# Substitutions in a nanobody against a Bacillales 3'-5' exonuclease

The target is a 3'-5' exonuclease from Bacillales, possibly a single domain of it.

Target sequence: MELYNGKVVCPRCDGNGLIGKHKVEDLKIIIYICDECDASWLDEDVSLDRFQDLTTFLETRGIKYKDAQIVDLGYGWFKT

Starting nanobody, numbered sequentially along the chain: EVQLVESGGGLVQAGGSLRLSCVASGITIRRRWFAWYRQPPGNERDWVATIGGGVAEYADSVKGRFTVSRDNAKNTLYLQMNSLEPEDTATYYCWDIRTDIWGQGTLVTVSS

All structures and binding effects described here are computed rather than measured.

## W33V

The predicted outcome for W33V, in CDR1, is a large loss against the starting design. The binder's Trp33 lies against target Ile29, Ile30 and Leu42 and hydrogen-bonds to the Leu42 backbone. With valine, no reliable complex emerges. Its short, nonpolar side chain probably cannot replace either the broad indole surface or its hydrogen bond.

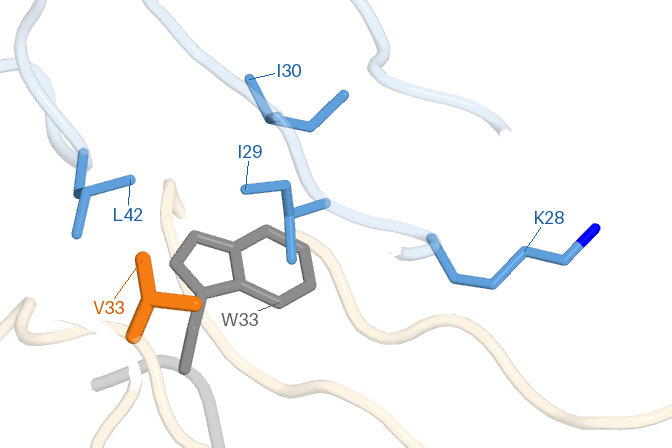
W33V near target Lys28, Ile29, Ile30 and Leu42, with the old side chain gray, the new one orange and target residues blue. Here and below, any dashes link polar atoms that lie close in one sampled model; the description keeps to bonds found in a majority of the models.

## T50A/I97L

According to the prediction, the T50A/I97L mutant binds far worse than the working design, still the starting nanobody. Thr50 in CDR2 rests against target Lys28, while Ile97 in CDR3 meets target Ile29 and Phe57 and makes a backbone hydrogen bond to Arg61. Alanine shortens one side chain and leucine moves the branch point of the other. The mutant cannot be placed with confidence, and either change could be responsible.

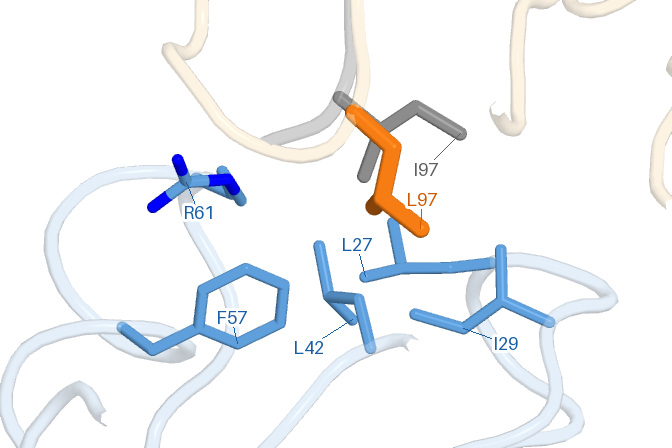
I97L, overlaid on the earlier design's pose, near target Leu27, Ile29, Leu42, Phe57 and Arg61.

## D100N

The D100N mutant, altered in CDR3, gains predicted affinity. The binder's Asp100 lies against target Arg61, on a helix, without forming a salt bridge. Asparagine keeps that contact and adds a hydrogen bond to the backbone of target Thr60. The likely advantage is an amide that can donate to a backbone carbonyl, as a carboxylate cannot, at almost no change in size. D100N joins the working design.

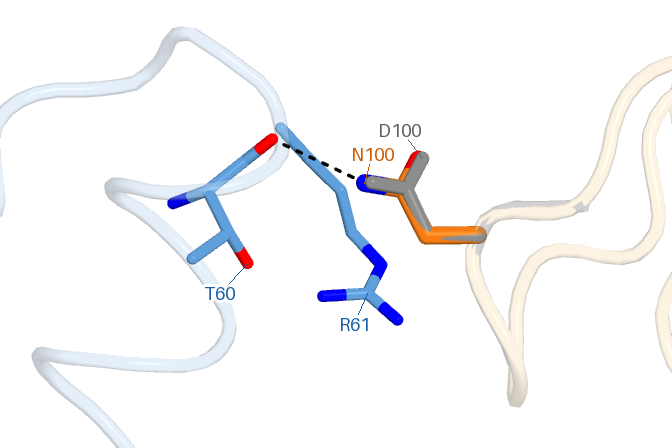
D100N beside target Thr60 and Arg61.

## R98P/T99V

With R98P/T99V in CDR3, modelled affinity holds roughly steady. The binder's Arg98 touches target Leu42 and hydrogen-bonds to the backbone of Arg50, close to that residue's own positive charge. Proline gives up the bond and the repulsion, but keeps the Leu42 contact and the backbone hydrogen bonds to target Gln52 and Arg61. Val99, like threonine, only grazes Arg61, and the binder's Ile97 loses target Phe57. The effects may cancel, and the pair is not retained.

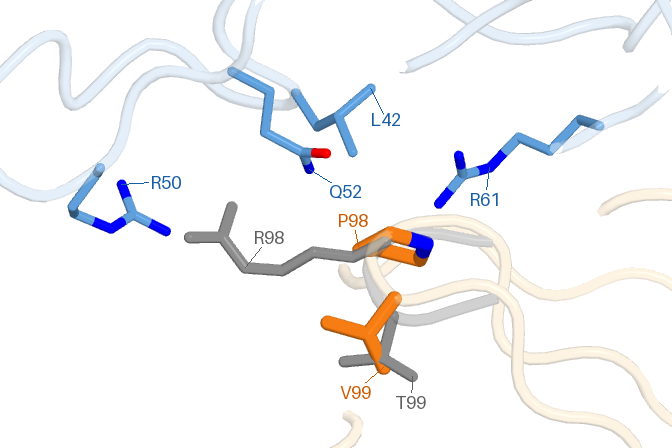
R98P/T99V near target Leu42, Arg50, Gln52 and Arg61.

## R98K/N100R

Compared with the working design, the computed outcome for R98K/N100R is a large loss. No dependable pose is found. Lysine preserves the positive charge near target Arg50, while arginine replaces the amide bonded to target Thr60 with a long cation beside Arg61. Repulsion is a plausible cause, though the two substitutions are not separated.

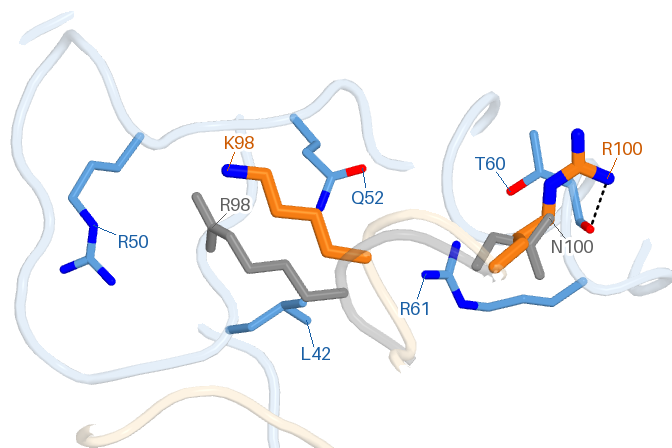
R98K/N100R near target Leu42, Arg50, Gln52, Thr60 and Arg61.

## W95D/I97D

The W95D/I97D mutant is predicted to bind far worse than the working design. In CDR3, Trp95 covers target Leu27 and Arg61, and Ile97 covers Ile29 and Phe57. With aspartate at both positions, the binder has no convincing placement. Carboxylates are costly to bury against hydrophobic residues, and the nearby target Arg61 apparently cannot compensate.

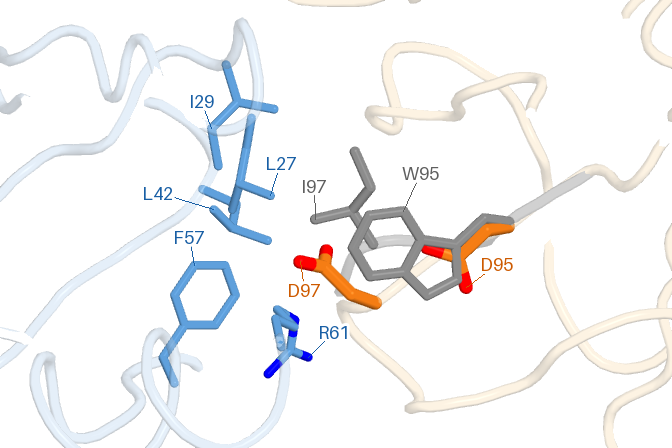
W95D/I97D, overlaid on the earlier design's pose, near target Leu27, Ile29, Leu42, Phe57 and Arg61.

## R98W/N100D

The R98W/N100D mutant loses predicted affinity. The binder's Trp98 reaches much more of the target than arginine, touching Ile31, Ser40, Trp41, Leu42, Gln52 and Phe57. However, its Trp33 loses both packing and hydrogen bonding with target Leu42, and its Ile97 loses Phe57, which suggests that the new ring displaces existing contacts. Asp100 also forfeits the bond to target Thr60, so tryptophan's own effect is uncertain.

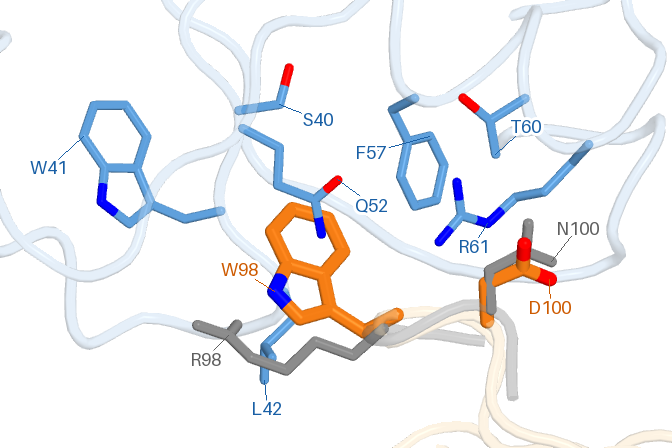
R98W/N100D near target Ser40, Trp41, Leu42, Gln52, Phe57, Thr60 and Arg61.

## I97F/R98G

When the binder carries I97F/R98G, its computed affinity falls sharply. Phe97 keeps target Ile29 but touches Leu27 in place of Phe57. Gly98 retains the backbone hydrogen bond to target Arg61 and loses the contacts with Leu42, Arg50 and Gln52. A poorly fitting ring, lost packing and a more flexible CDR3 could each contribute.

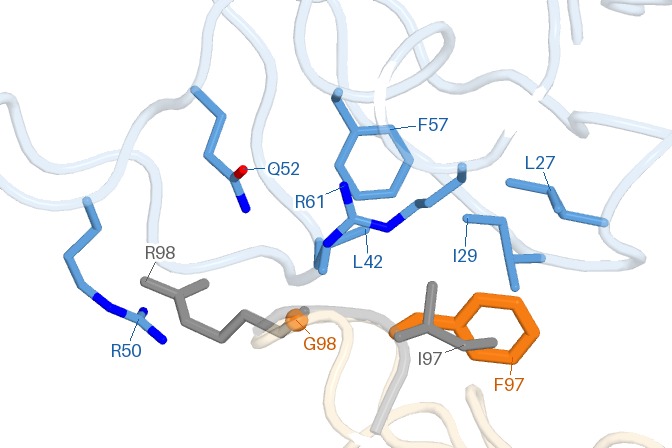
I97F/R98G near target Leu27, Ile29, Leu42, Arg50, Gln52, Phe57 and Arg61.

## T50N/N100D

For T50N/N100D, the predicted outcome against the working design is a large loss. The model settles on no trustworthy complex. Asp100 restores a residue already seen to be less favorable, but the starting nanobody has a defined interface with it. Suspicion therefore also falls on the binder's Asn50, whose polar amide may fit against target Lys28 less well than compact, branched threonine.

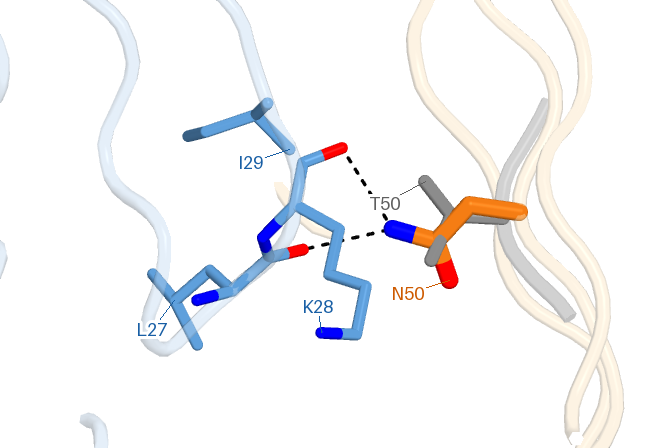
T50N near target Leu27, Lys28 and Ile29.

## W33I/R98N

The prediction has the W33I/R98N mutant binding far worse than the working design. Of tryptophan's target contacts, Ile33 keeps only the packing against Leu42, and the binder's Thr50 and Glu57 no longer lie against target Lys28. Asn98 holds target Leu42 and the backbone bond to Arg61, but lets go of Arg50 and Gln52. Given the W33V result, removal of the indole is the likelier cause.

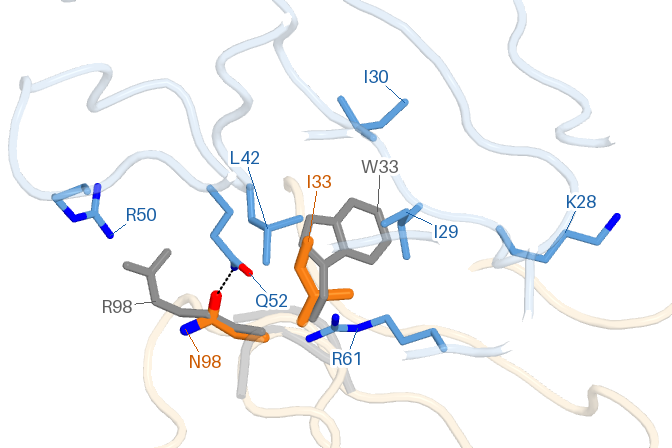
W33I/R98N near target Lys28, Ile29, Ile30, Leu42, Arg50, Gln52 and Arg61.

## W33V with Asn100 present

Made in the current working design, the W33V mutant loses much of its predicted affinity. This time a pose is obtained, in which valine only brushes target Ile29 and Leu42 and the hydrogen bond is gone. As with Ile33, the binder's Thr50 and Glu57 lose their packing on target Lys28. Trp33 thus seems to help seat CDR2 as well as making contacts of its own.

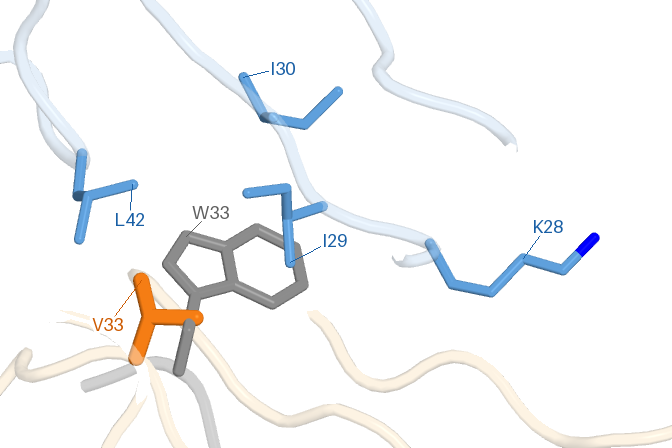
W33V near target Lys28, Ile29, Ile30 and Leu42.

## T50L/N100Q

With T50L/N100Q introduced, the binder's expected affinity falls steeply. Leucine brings more bulk to the contact with target Lys28, and glutamine extends by one methylene the amide that bonds to target Thr60. Either might spoil a close fit, but the pose is too uncertain to show which.

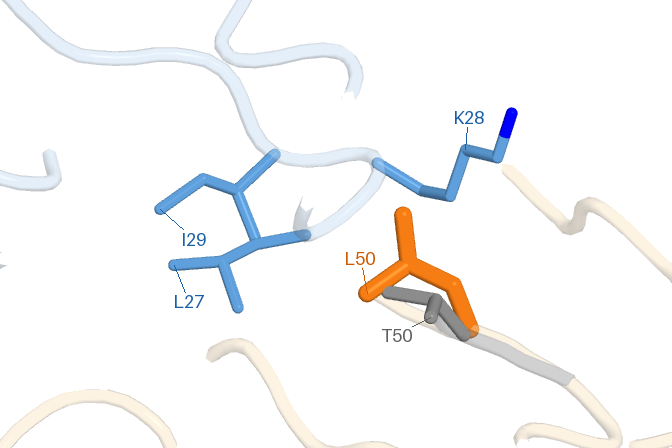
T50L, overlaid on the earlier design's pose, near target Leu27, Lys28 and Ile29.

## T99E/N100V

Relative to the working design, the modelled outcome for T99E/N100V is a large loss. The binder's Glu99 remains at the fringe of target Arg61 and forms no salt bridge. Val100 still lies against Arg61, but its side chain cannot hydrogen-bond to target Thr60, and the binder's Ile97 loses Phe57. The missing bond probably contributes, although a cost from the new charge cannot be excluded.

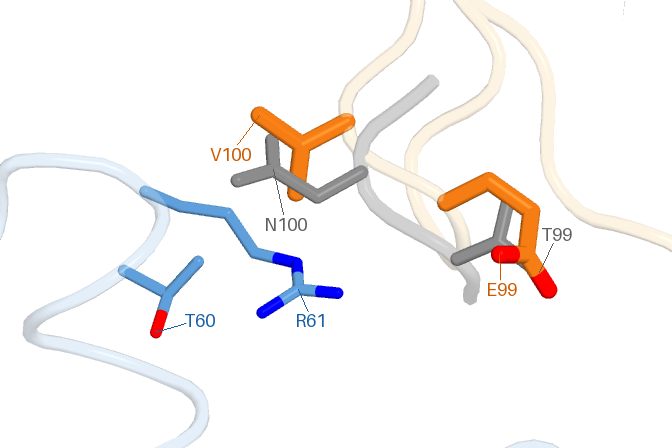
T99E/N100V beside target Thr60 and Arg61.

## R98N/T99S

According to the prediction, the R98N/T99S mutant binds better than the working design. Asn98 keeps the contact with target Leu42 and the backbone bond to Arg61, while shedding the positive charge near Arg50. Ser99, like threonine, has little contact with the target.

The bonds to target Arg50 and Gln52 disappear, as does the contact of the binder's Ile97 with Phe57, so added contacts at these positions do not explain the gain. Relief of repulsion may help, but neutral proline with Val99 brought no gain, and neither substitution is tested alone. Both join Asn100 in the working design.

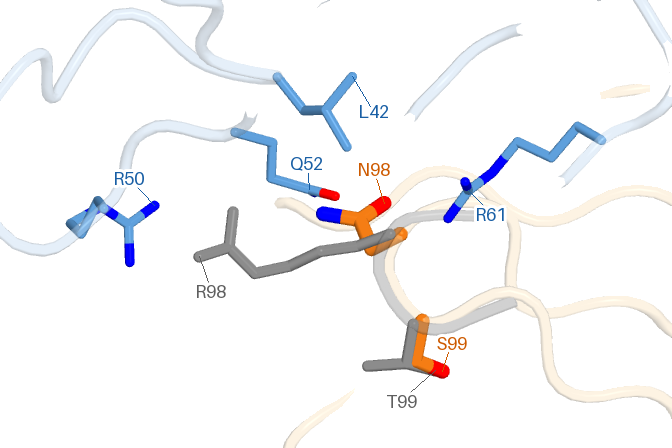
R98N/T99S near target Leu42, Arg50, Gln52 and Arg61.

## N100Y

The N100Y mutant loses a great deal of predicted affinity. Tyrosine keeps a hydrogen bond to the backbone of target Thr60 and the contact with Arg61, and adds packing against Thr60. These contacts do not account for the loss. Since this is the only substitution, it suggests that position 100 needs a compact side chain as well as a hydrogen bond.

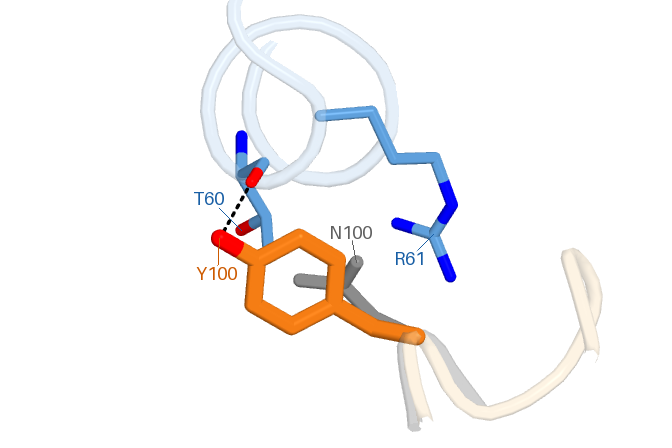
N100Y beside target Thr60 and Arg61.

## N98W/N100D

When N98W/N100D is introduced, computed affinity falls. Trp98 again spreads across target Ile31, Ser40, Trp41, Leu42, Gln52 and Phe57, and regains the backbone bond to Gln52. Once more, the binder's Trp33 loses its hydrogen bond to target Leu42, and Asp100 lacks the one to Thr60. The broader packing apparently does not repay those losses.

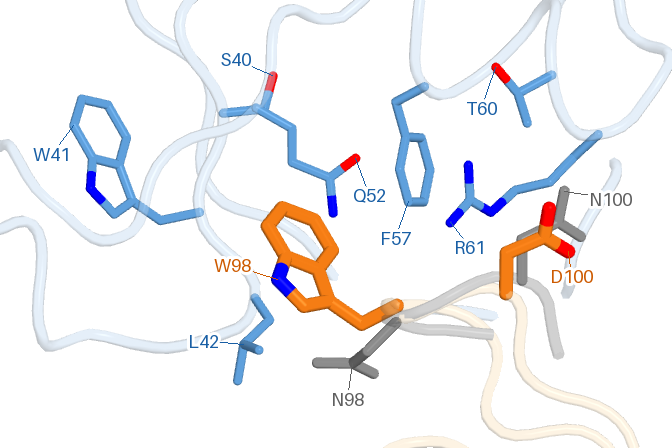
N98W/N100D near target Ser40, Trp41, Leu42, Gln52, Phe57, Thr60 and Arg61.

## N98Y/N100D

The predicted outcome for N98Y/N100D, set against the working design, is a large loss. Tyr98 packs only against target Leu42, though the backbone bond to Gln52 returns and the binder's Ile97 recovers Phe57. Asp100 again misses target Thr60. This mutant differs from the previous one only at position 98, so tyrosine seems the poorer choice, perhaps because it adds bulk without tryptophan's wide contact.

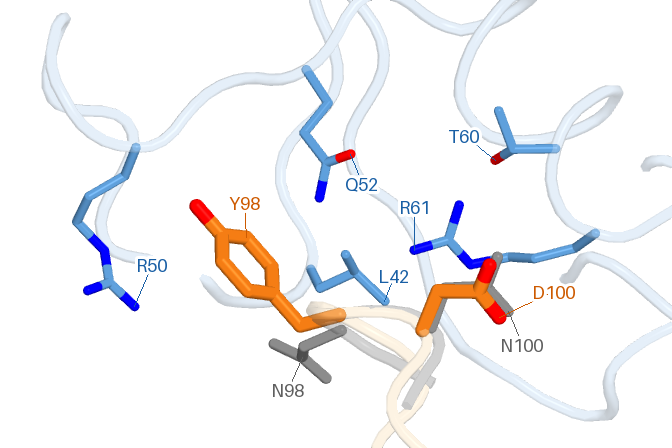
N98Y/N100D near target Leu42, Arg50, Gln52, Thr60 and Arg61.

## T28S

The T28S mutant, altered in CDR1, is predicted to bind about as well as the working design. Neither threonine nor serine at this binder position makes lasting contact with the target, so removing a methyl group probably matters little. The substitution is not retained.

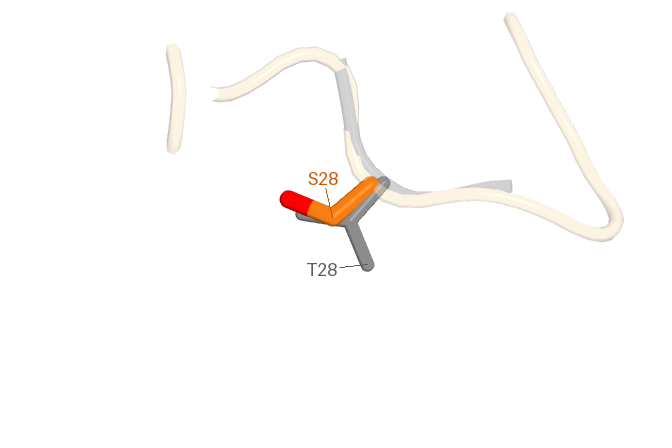
T28S, with no target residue near enough to be drawn.

## The resulting design

The best design overall carries R98N/T99S/D100N. It has a confidently modelled interface and is predicted to bind far better than the starting nanobody.

Final sequence: EVQLVESGGGLVQAGGSLRLSCVASGITIRRRWFAWYRQPPGNERDWVATIGGGVAEYADSVKGRFTVSRDNAKNTLYLQMNSLEPEDTATYYCWDINSNIWGQGTLVTVSS

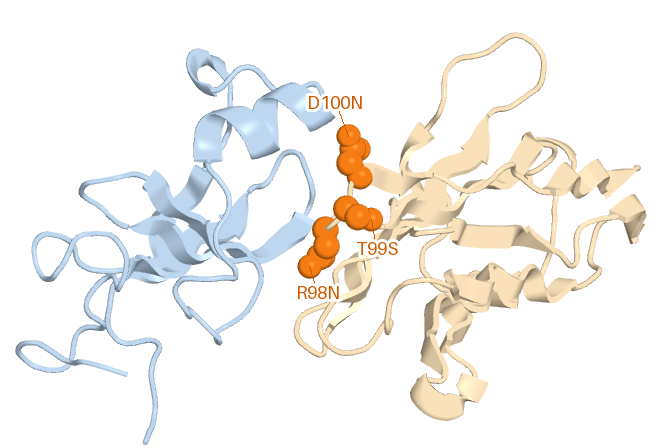
The whole final complex, with the target pale blue, the binder pale orange and side chains that differ from the start as orange spheres.

## What this target wants from a binder

The predictions favor a hydrophobic center. The binder's Trp33 covers target Ile29 and Ile30 and bonds to the Leu42 backbone, and valine is a poor replacement. Its Trp95 meets target Leu27 and Arg61, and its Ile97 meets Ile29 while bonding to Arg61 through the backbone. Changes at 95 and 97, tried only in pairs, all fare badly.

Around this center, the binder's Thr50, Glu57 and framework Trp47 lie against target Lys28, and every mutant replacing Thr50 also fares badly, always with a second substitution. In the final model, binder Glu57 and Arg31 form salt bridges with target Lys23 and Asp43, respectively, though neither is tested by substitution.

In CDR3, the predictions favor small, neutral, polar side chains at 98 to 100. The clearest case is Asn100, which reaches the backbone of target Thr60 and outperforms both aspartate and tyrosine. Asn98 and Ser99 are supported as a pair. The predictions argue against shrinking Trp33, placing charges on the hydrophobic patch, and adding bulk at 100, and they give no support to aromatic rings at 98, even ones that touch more of the target.